Refining a nanobody against a YlbF family regulator

The target is a YlbF family regulator, or possibly one domain of it, with this sequence: MNVYDEAHALARALKESPEYTTYLALKEKVSENDDLSASINDFQAKQFQLQAQQVLGGEMGSDMMEQIQNLYQILLKDPLAAQYLQAEFAFTRLVSDVYGILGEVIRLGPQE

The binder is a 119-residue nanobody, numbered sequentially along its chain, and begins as: QVQLVESGGGLVQAGGSLRLSCAASGSTSGWTTTGWYRQAPGKQRELVATIFGETNINYADSVKGRFTISRDNAKNTVYLQMNSLKPEDTAVYYCRHLRQRFRIIFSYWGQGTQVTVSS

Predicted structure:
């Protein structure tokens, strides 16, 4: 058993997963609409900013969470945006589960 | 893997200036955020400055008006310009880089660079 061969097999399985292929198909459709793409990117950038401030140790305001929620509600009114965000979440969950499996073997970062 | 290398530290007299650099190697994707921290002997590490995305910049009160954080995306480098340095600024300075991919945040630290401000 070769660790690198198994890693490539995992990468292939991820690329062939219904979660990834659905995500890519919807991403392509979103990319055809500049206004929608910009709105989704704005939403995702704000989500990252909130997470990054928490990680860096900055102060977090409830108004940023409210802004994110308001943008989300607006995006859900567009069926393509709703489908895209759900597909992105599903693939993200799959990837997170894979990292969780690896994490059972590899303990990274400061933990008790 | 992303590796961070700080440089630009050294010995400087009070009132002087230094520019720290934090160069990132390896490829990054998604949204990127950088913070500068410092740790003086016997003290806890403290956040000094942050840059989020393109325009969101914050400073600790103790350095506001004297320090400036900036980024050069072409060189994958973040800078900390430190002016009007005081002996109290003496510390090891660390950069920290956050990378996001599919809502997963990876955190990377540099090795640190010593800044010593003599009175």
């Amino acid at each position: 058993m070769n660790v690198y061969d198994e890693a490539h097999a995992l990468a292939r399985a991820l690329k062939e997963s219904p979660e990834y292929t659905t995500y890519l198909a919807l991403k392509e459709k979103v990319s055809e609409n500049d206004d929608l793409s910009a709105s989704i990117n704005d939403f995702q950038a704000k989500q990252f900013q909130l997470q990054a401030q928490q990680v860096l140790g900055g102060e977090m305001g409830s108004d940023m969470m409210e802004q994110i929620q308001n943008l989300y509600q607006i995006l859900l009114k567009d069926p393509l945006a709703a489908q895209y965000l759900q597909a992105e979440f599903a693939f993200t969950r799959l990837v997170s589960d894979v990292y969780g499996i690896l994490g059972e073997v590899i303990r990274l970062g400061p933990q008790e | 893997q992303v590796q961070l290398v700080e440089s630009g530290g050294g010995l400087v007299q009070a009132g002087g200036s230094l520019r720290l650099s934090c160069a990132a190697s390896g490829s990054t994707s998604g949204w990127t955020t950088t913070g500068w921290y410092r740790q003086a002997p016997g003290k806890q590490r403290e956040l000094v400055a942050t840059i989020f995305g393109e325009t969101n910049i914050n400073y600790a009160d103790s350095v506001k008006g004297r320090f400036t954080i900036s980024r050069d995306n072409a060189k994958n480098t973040v800078y900390l310009q430190m002016n009007s340095l005081k002996p109290e600024d003496t510390a090891v300075y660390y950069c920290r880089h956050l990378r996001q991919r599919f809502r997963i945040i990876f955190s990377y630290w540099g090795q640190g660079t010593q800044v010593t401000v003599s009175s």

The site is mostly helical. The nanobody's CDR1, CDR2 and framework meet the target stretch from A45 to L56, while CDR3 touches both that stretch and target Y23 and E88 to Y99. All structures and binding outcomes here are computed, and none has been tested by experiment. Each step alters the baseline, the best design so far.

Step 1 makes W31→F in CDR1, where the tryptophan lies against target A45 and F48. The modeled complex suggests that binding is unchanged, so the baseline stays. The phenylalanine finds no stable contact, implying that the tryptophan contributes little.

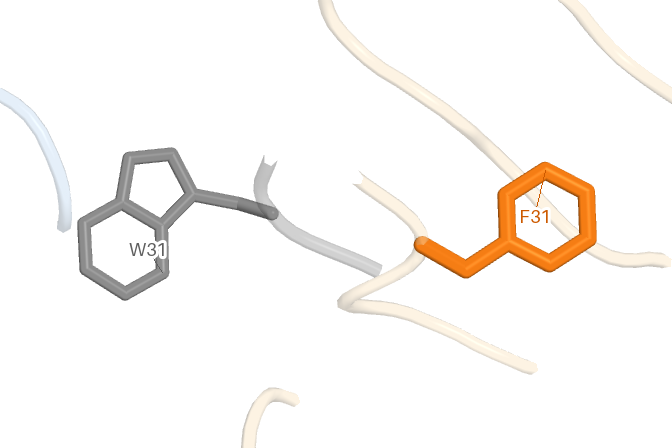
W31→F with the old binder overlaid on the new pose, old side chain gray and new orange; target residues, blue in close-ups, are too distant to appear. In every panel, a dashed line is a polar contact in that particular model; some don't hold up in repeat predictions, and the text doesn't count them.

Step 2 makes F52→I in CDR2, where the ring touches only target Q49. The substitution is predicted to strengthen binding and enters the baseline. Isoleucine reaches target Q49, A52, Q53 and L56, and binder L47 gains target G57, although binder Q100 loses its hydrogen bond to target Q51. A compact, branched hydrocarbon probably fits this helix surface better than a flat ring.

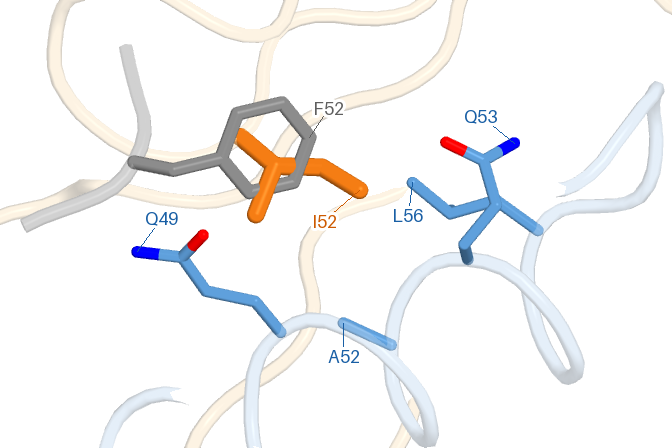
F52→I with target Q49, A52, Q53 and L56.

Step 3 makes I105→L in CDR3, at a residue now resting on target F48 and Q51. On its own, this appears binding-neutral in the model and is not kept. Leucine retains both neighbors and adds target V55, with no evident benefit.

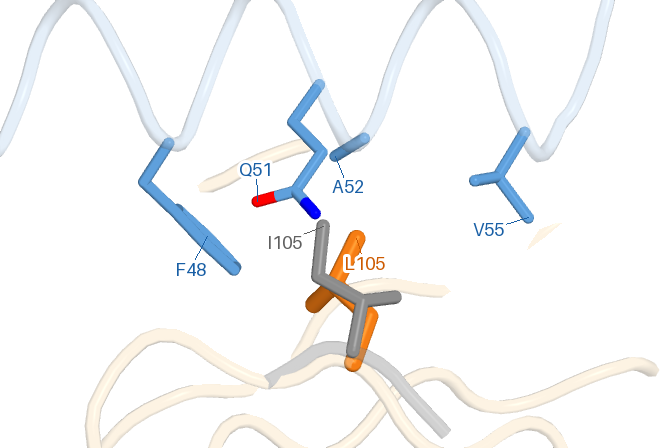
I105→L with target F48, Q51, A52 and V55.

Step 4 makes S107→Y in CDR3, where serine only grazes target E112. The predicted effect is a reduction in binding, and serine stays. Tyrosine does reach target V55, so the contacts do not explain the loss.

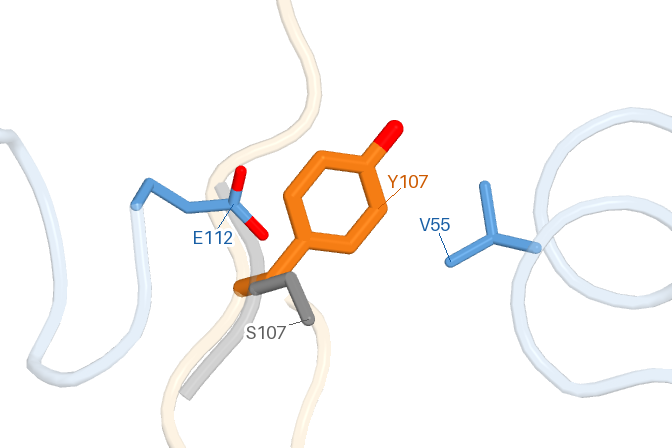
S107→Y with target V55 and E112.

Step 5 combines R103→N and F106→M in CDR3. The arginine forms a salt bridge with target E88, hydrogen-bonds to Q47 and the Q44 backbone, and lies along T92; the phenylalanine meets target Y99. The variant is predicted to bind worse and is dropped. Asparagine merely brushes target Q51 and T92, and methionine hardly reaches Y99. Either the lost polar network or the lost ring contact could be responsible.

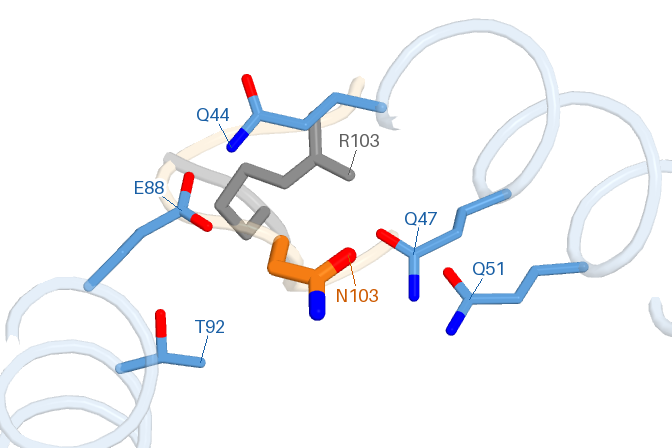
R103→N with target Q44, Q47, Q51, E88 and T92.

Step 6 retries W31→F, now that the tryptophan has no lasting target contact. This leaves the modeled hold on the target as it was, and the baseline stands. Phenylalanine also stays clear of the target, while binder Y37 settles against target L56.

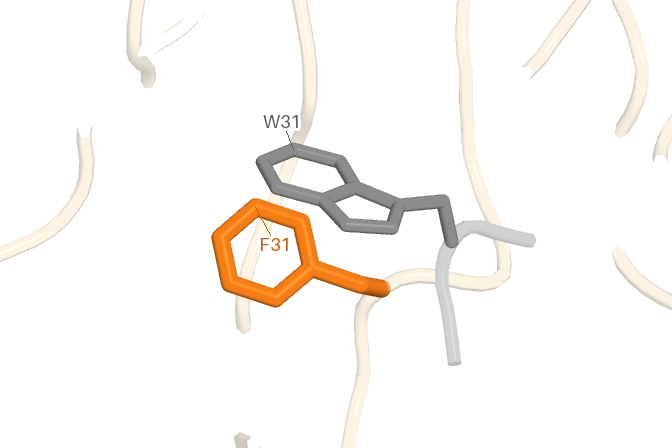
W31→F, with no target residue near enough to draw.

Step 7 makes N58→F in CDR2, where asparagine skims target Q53. The modeled complex suggests no change in binding, so asparagine remains. The ring lies against target G58 and E59, but a glycine and a charged residue presumably offer it little nonpolar surface.

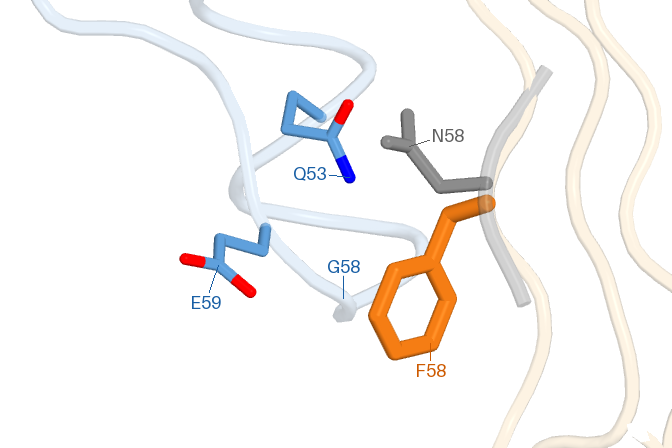
N58→F with target Q53, G58 and E59.

Step 8 makes R103→A alone, replacing the arginine that engages target Q44, Q47, E88 and T92. It is predicted to weaken binding and is set aside. Alanine makes only glancing contact with E88 and T92. The arginine itself therefore seems to matter, probably through its reach, charge and hydrogen bonding.

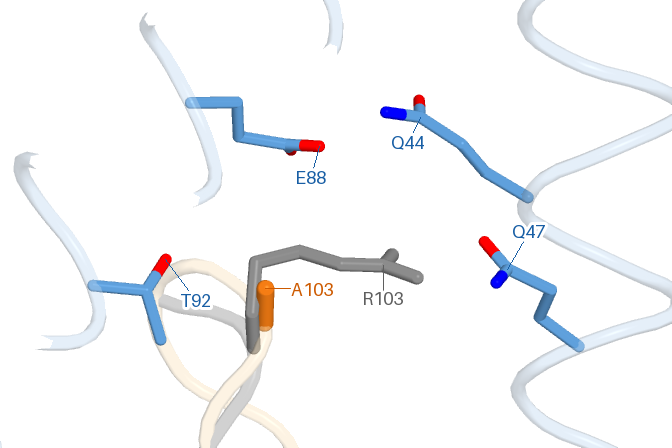
R103→A with target Q44, Q47, E88 and T92.

Step 9 pairs R96→Y with Q100→V in CDR3. The arginine touches target V55 and hydrogen-bonds to its backbone, and the glutamine lies against target F48. Together they appear to disfavor predicted binding strongly and are discarded. The variant cannot be placed reliably on the target, so its contacts are unknown and neither substitution can be singled out.

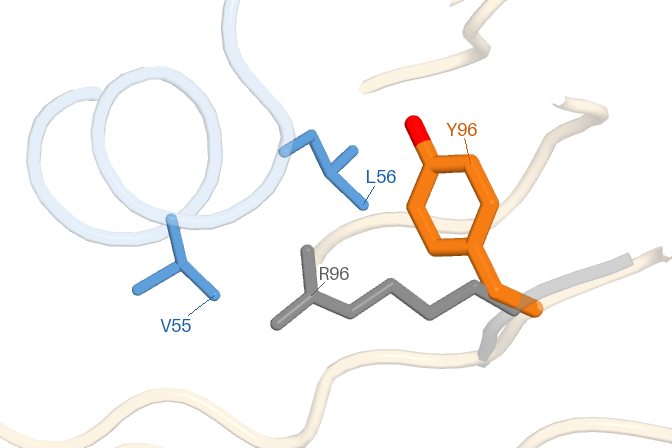
R96→Y overlaid on the earlier design's pose, with target V55 and L56.

Step 10 makes I52→D, at the residue spanning target Q49, A52, Q53 and L56. The computed effect is a reduction in binding, so isoleucine stays. Aspartate has only faint contact with Q49 and Q53, and binder L47 loses target G57, though other binder residues gain contacts. A short, charged side chain likely suits this partly nonpolar patch poorly.

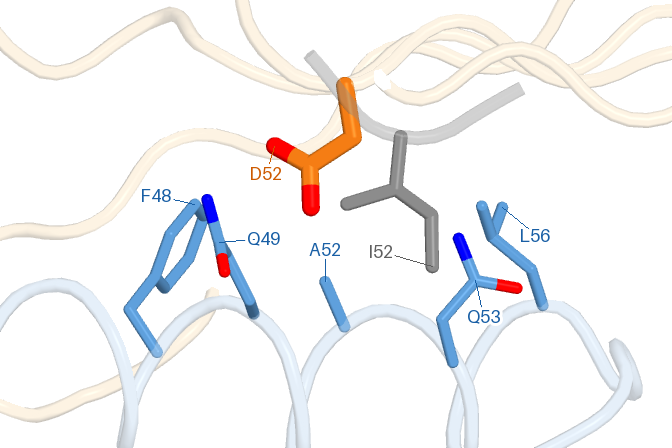
I52→D with target F48, Q49, A52, Q53 and L56.

Step 11 makes F102→L in CDR3, where the ring sits among target Y23, E88, F91 and T92. The variant is predicted to bind better and becomes the baseline. Leucine exchanges E88 for the nonpolar V95, while target T92 gains a backbone hydrogen bond with binder R103 and a contact with binder I104. The smaller side chain may let the whole loop seat more closely.

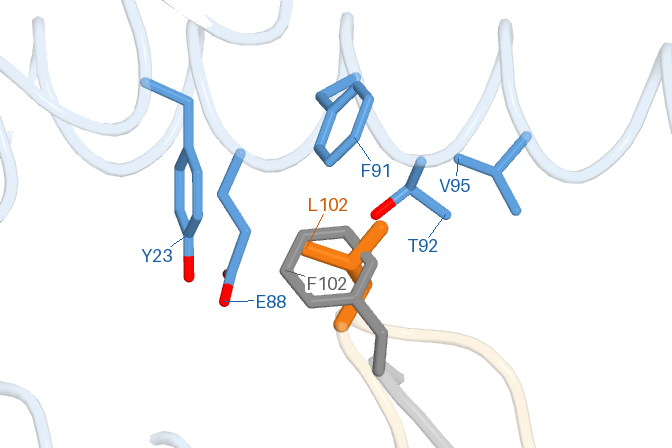
F102→L with target Y23, E88, F91, T92 and V95.

Step 12 combines L102→V and R103→G. The leucine contacts target Y23, F91, T92 and V95, and the arginine Q44, Q47, E88 and T92. The pair leaves the modeled hold much looser and is rejected. Valine keeps F91, V95 and a backbone hydrogen bond with T92 but misses Y23, and glycine scarcely meets T92. Losing arginine probably contributes, as in step 8, but valine's share is unknown.

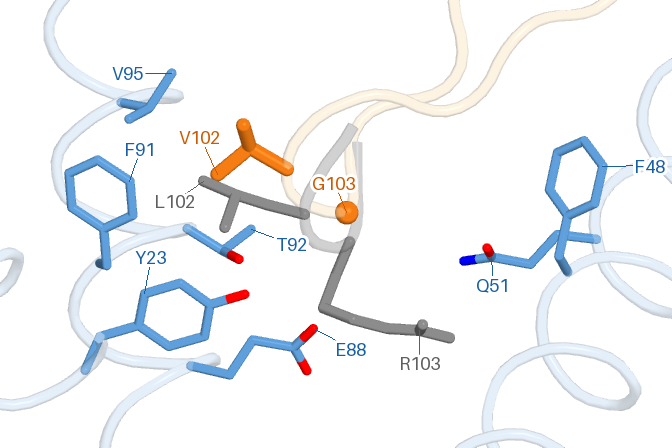
L102→V and R103→G with target residues including Y23, E88, F91, T92 and V95.

Step 13 combines I104→V and S107→A in CDR3. The isoleucine covers target T92, V95, S96 and Y99, while the serine has no regular partner. The modeled complex suggests far looser binding, and neither is kept. Valine holds no contact, alanine just grazes target V55, and binder L102 loses target Y23, F91 and T92. Shortening residue 104 may unseat the loop, though it is not tested alone.

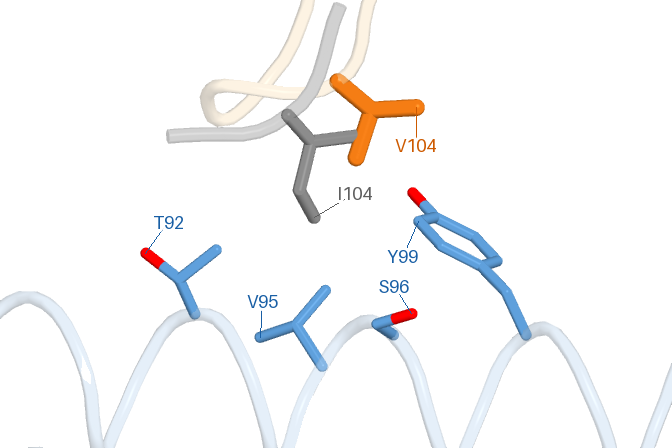
I104→V with target T92, V95, S96 and Y99.

Step 14 tries I105→L on the newer baseline, where isoleucine still touches target F48 and Q51. It is predicted to weaken binding and is dropped. Leucine adds target V55 just as in step 3, so the contacts leave the different outcome unexplained.

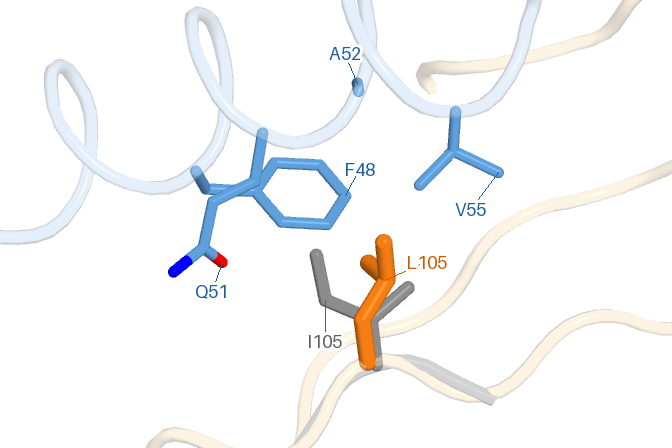
I105→L with target F48, Q51, A52 and V55.

Step 15 combines W31→F and T33→A in CDR1. The tryptophan has no stable contact, and the threonine touches target F48. Together they appear to favor binding in the model, and both join the baseline. Phenylalanine now lies against target Q44, A45 and F48, alanine keeps F48, and binder I52 reaches it too. A smaller residue 33 may let the loop close around F48, but T33→A is never tried alone, so the gain belongs to the pair.

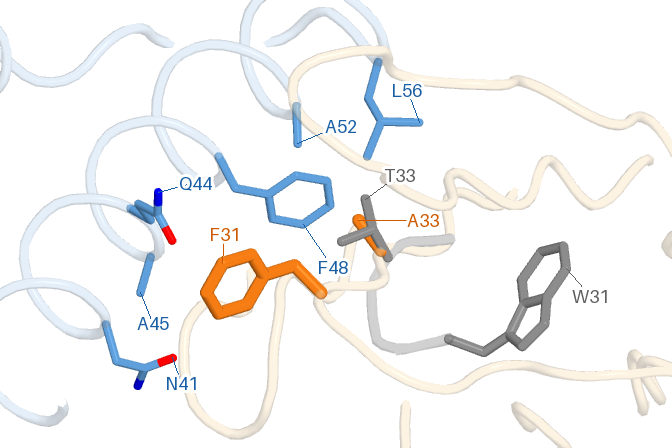
W31→F and T33→A with target N41, Q44, A45, F48, A52 and L56.

Step 16 pairs R99→Q with I105→L in CDR3. The arginine has no persistent target contact, and the isoleucine meets target F48 and Q51. The predicted effect is neutral, and the baseline stands. Glutamine likewise finds no partner, and leucine again adds target V55.

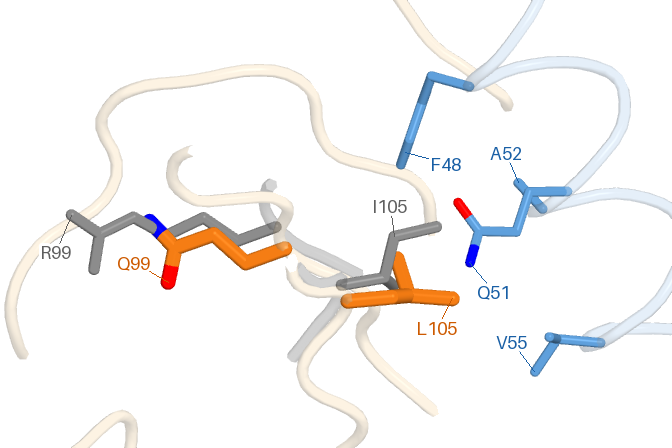
R99→Q and I105→L with target F48, Q51, A52 and V55.

Step 17 makes I105→L alone, starting from the same contacts with target F48 and Q51. The variant is predicted to bind about as well and is not adopted. Leucine trades Q51 for V55, apparently an even exchange.

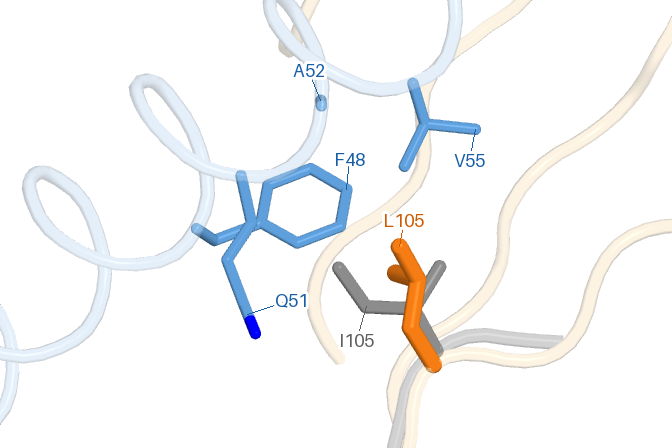
I105→L with target F48, Q51, A52 and V55.

Step 18 combines L102→F and F106→W. The leucine nestles among target Y23, F91, T92 and V95, and the phenylalanine meets target Y99. The pair leaves the predicted hold looser and is rejected. Tryptophan keeps Y99, but F102 retains only F91, binder R103 loses its backbone hydrogen bond with target T92, and binder I104 loses target V95. This fits the preference for leucine in step 11, although tryptophan may contribute.

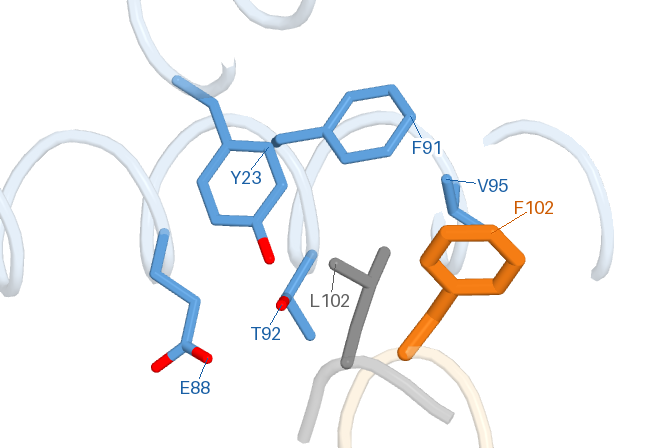
L102→F with target Y23, E88, F91, T92 and V95.

The best design is that of step 15, carrying W31→F, T33→A, F52→I and F102→L. Its interface is modeled with confidence, and it is predicted to bind far better than the starting nanobody. Its sequence is: QVQLVESGGGLVQAGGSLRLSCAASGSTSGFTATGWYRQAPGKQRELVATIIGETNINYADSVKGRFTISRDNAKNTVYLQMNSLKPEDTAVYYCRHLRQRLRIIFSYWGQGTQVTVSS

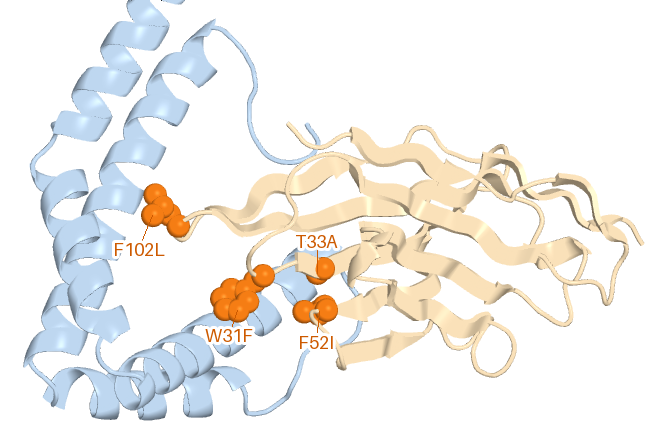
The final complex, target pale blue and binder pale orange, with side chains that differ from the start as orange spheres.

The predictions favor closely fitting nonpolar side chains on two target patches. Along target F48 to L56, they favor isoleucine at binder position 52 over a ring or an acid, and F31 together with A33 beside target F48. Binder Y37, R96, L98, Q100 and I105 also line this patch, with Y37 and R96 hydrogen-bonding to the target backbone. Around target Y23, F91, T92, V95 and Y99, they favor leucine at binder position 102, supported by I104 and F106, and a long, positive arginine at 103 near target E88.

The predictions argue against shortening R103, placing tyrosine at 107, or making the paired substitutions R96→Y with Q100→V and I104→V with S107→A. New contacts at binder positions 58 and 105 bring no predicted gain, so this target appears to reward fit more than added contact.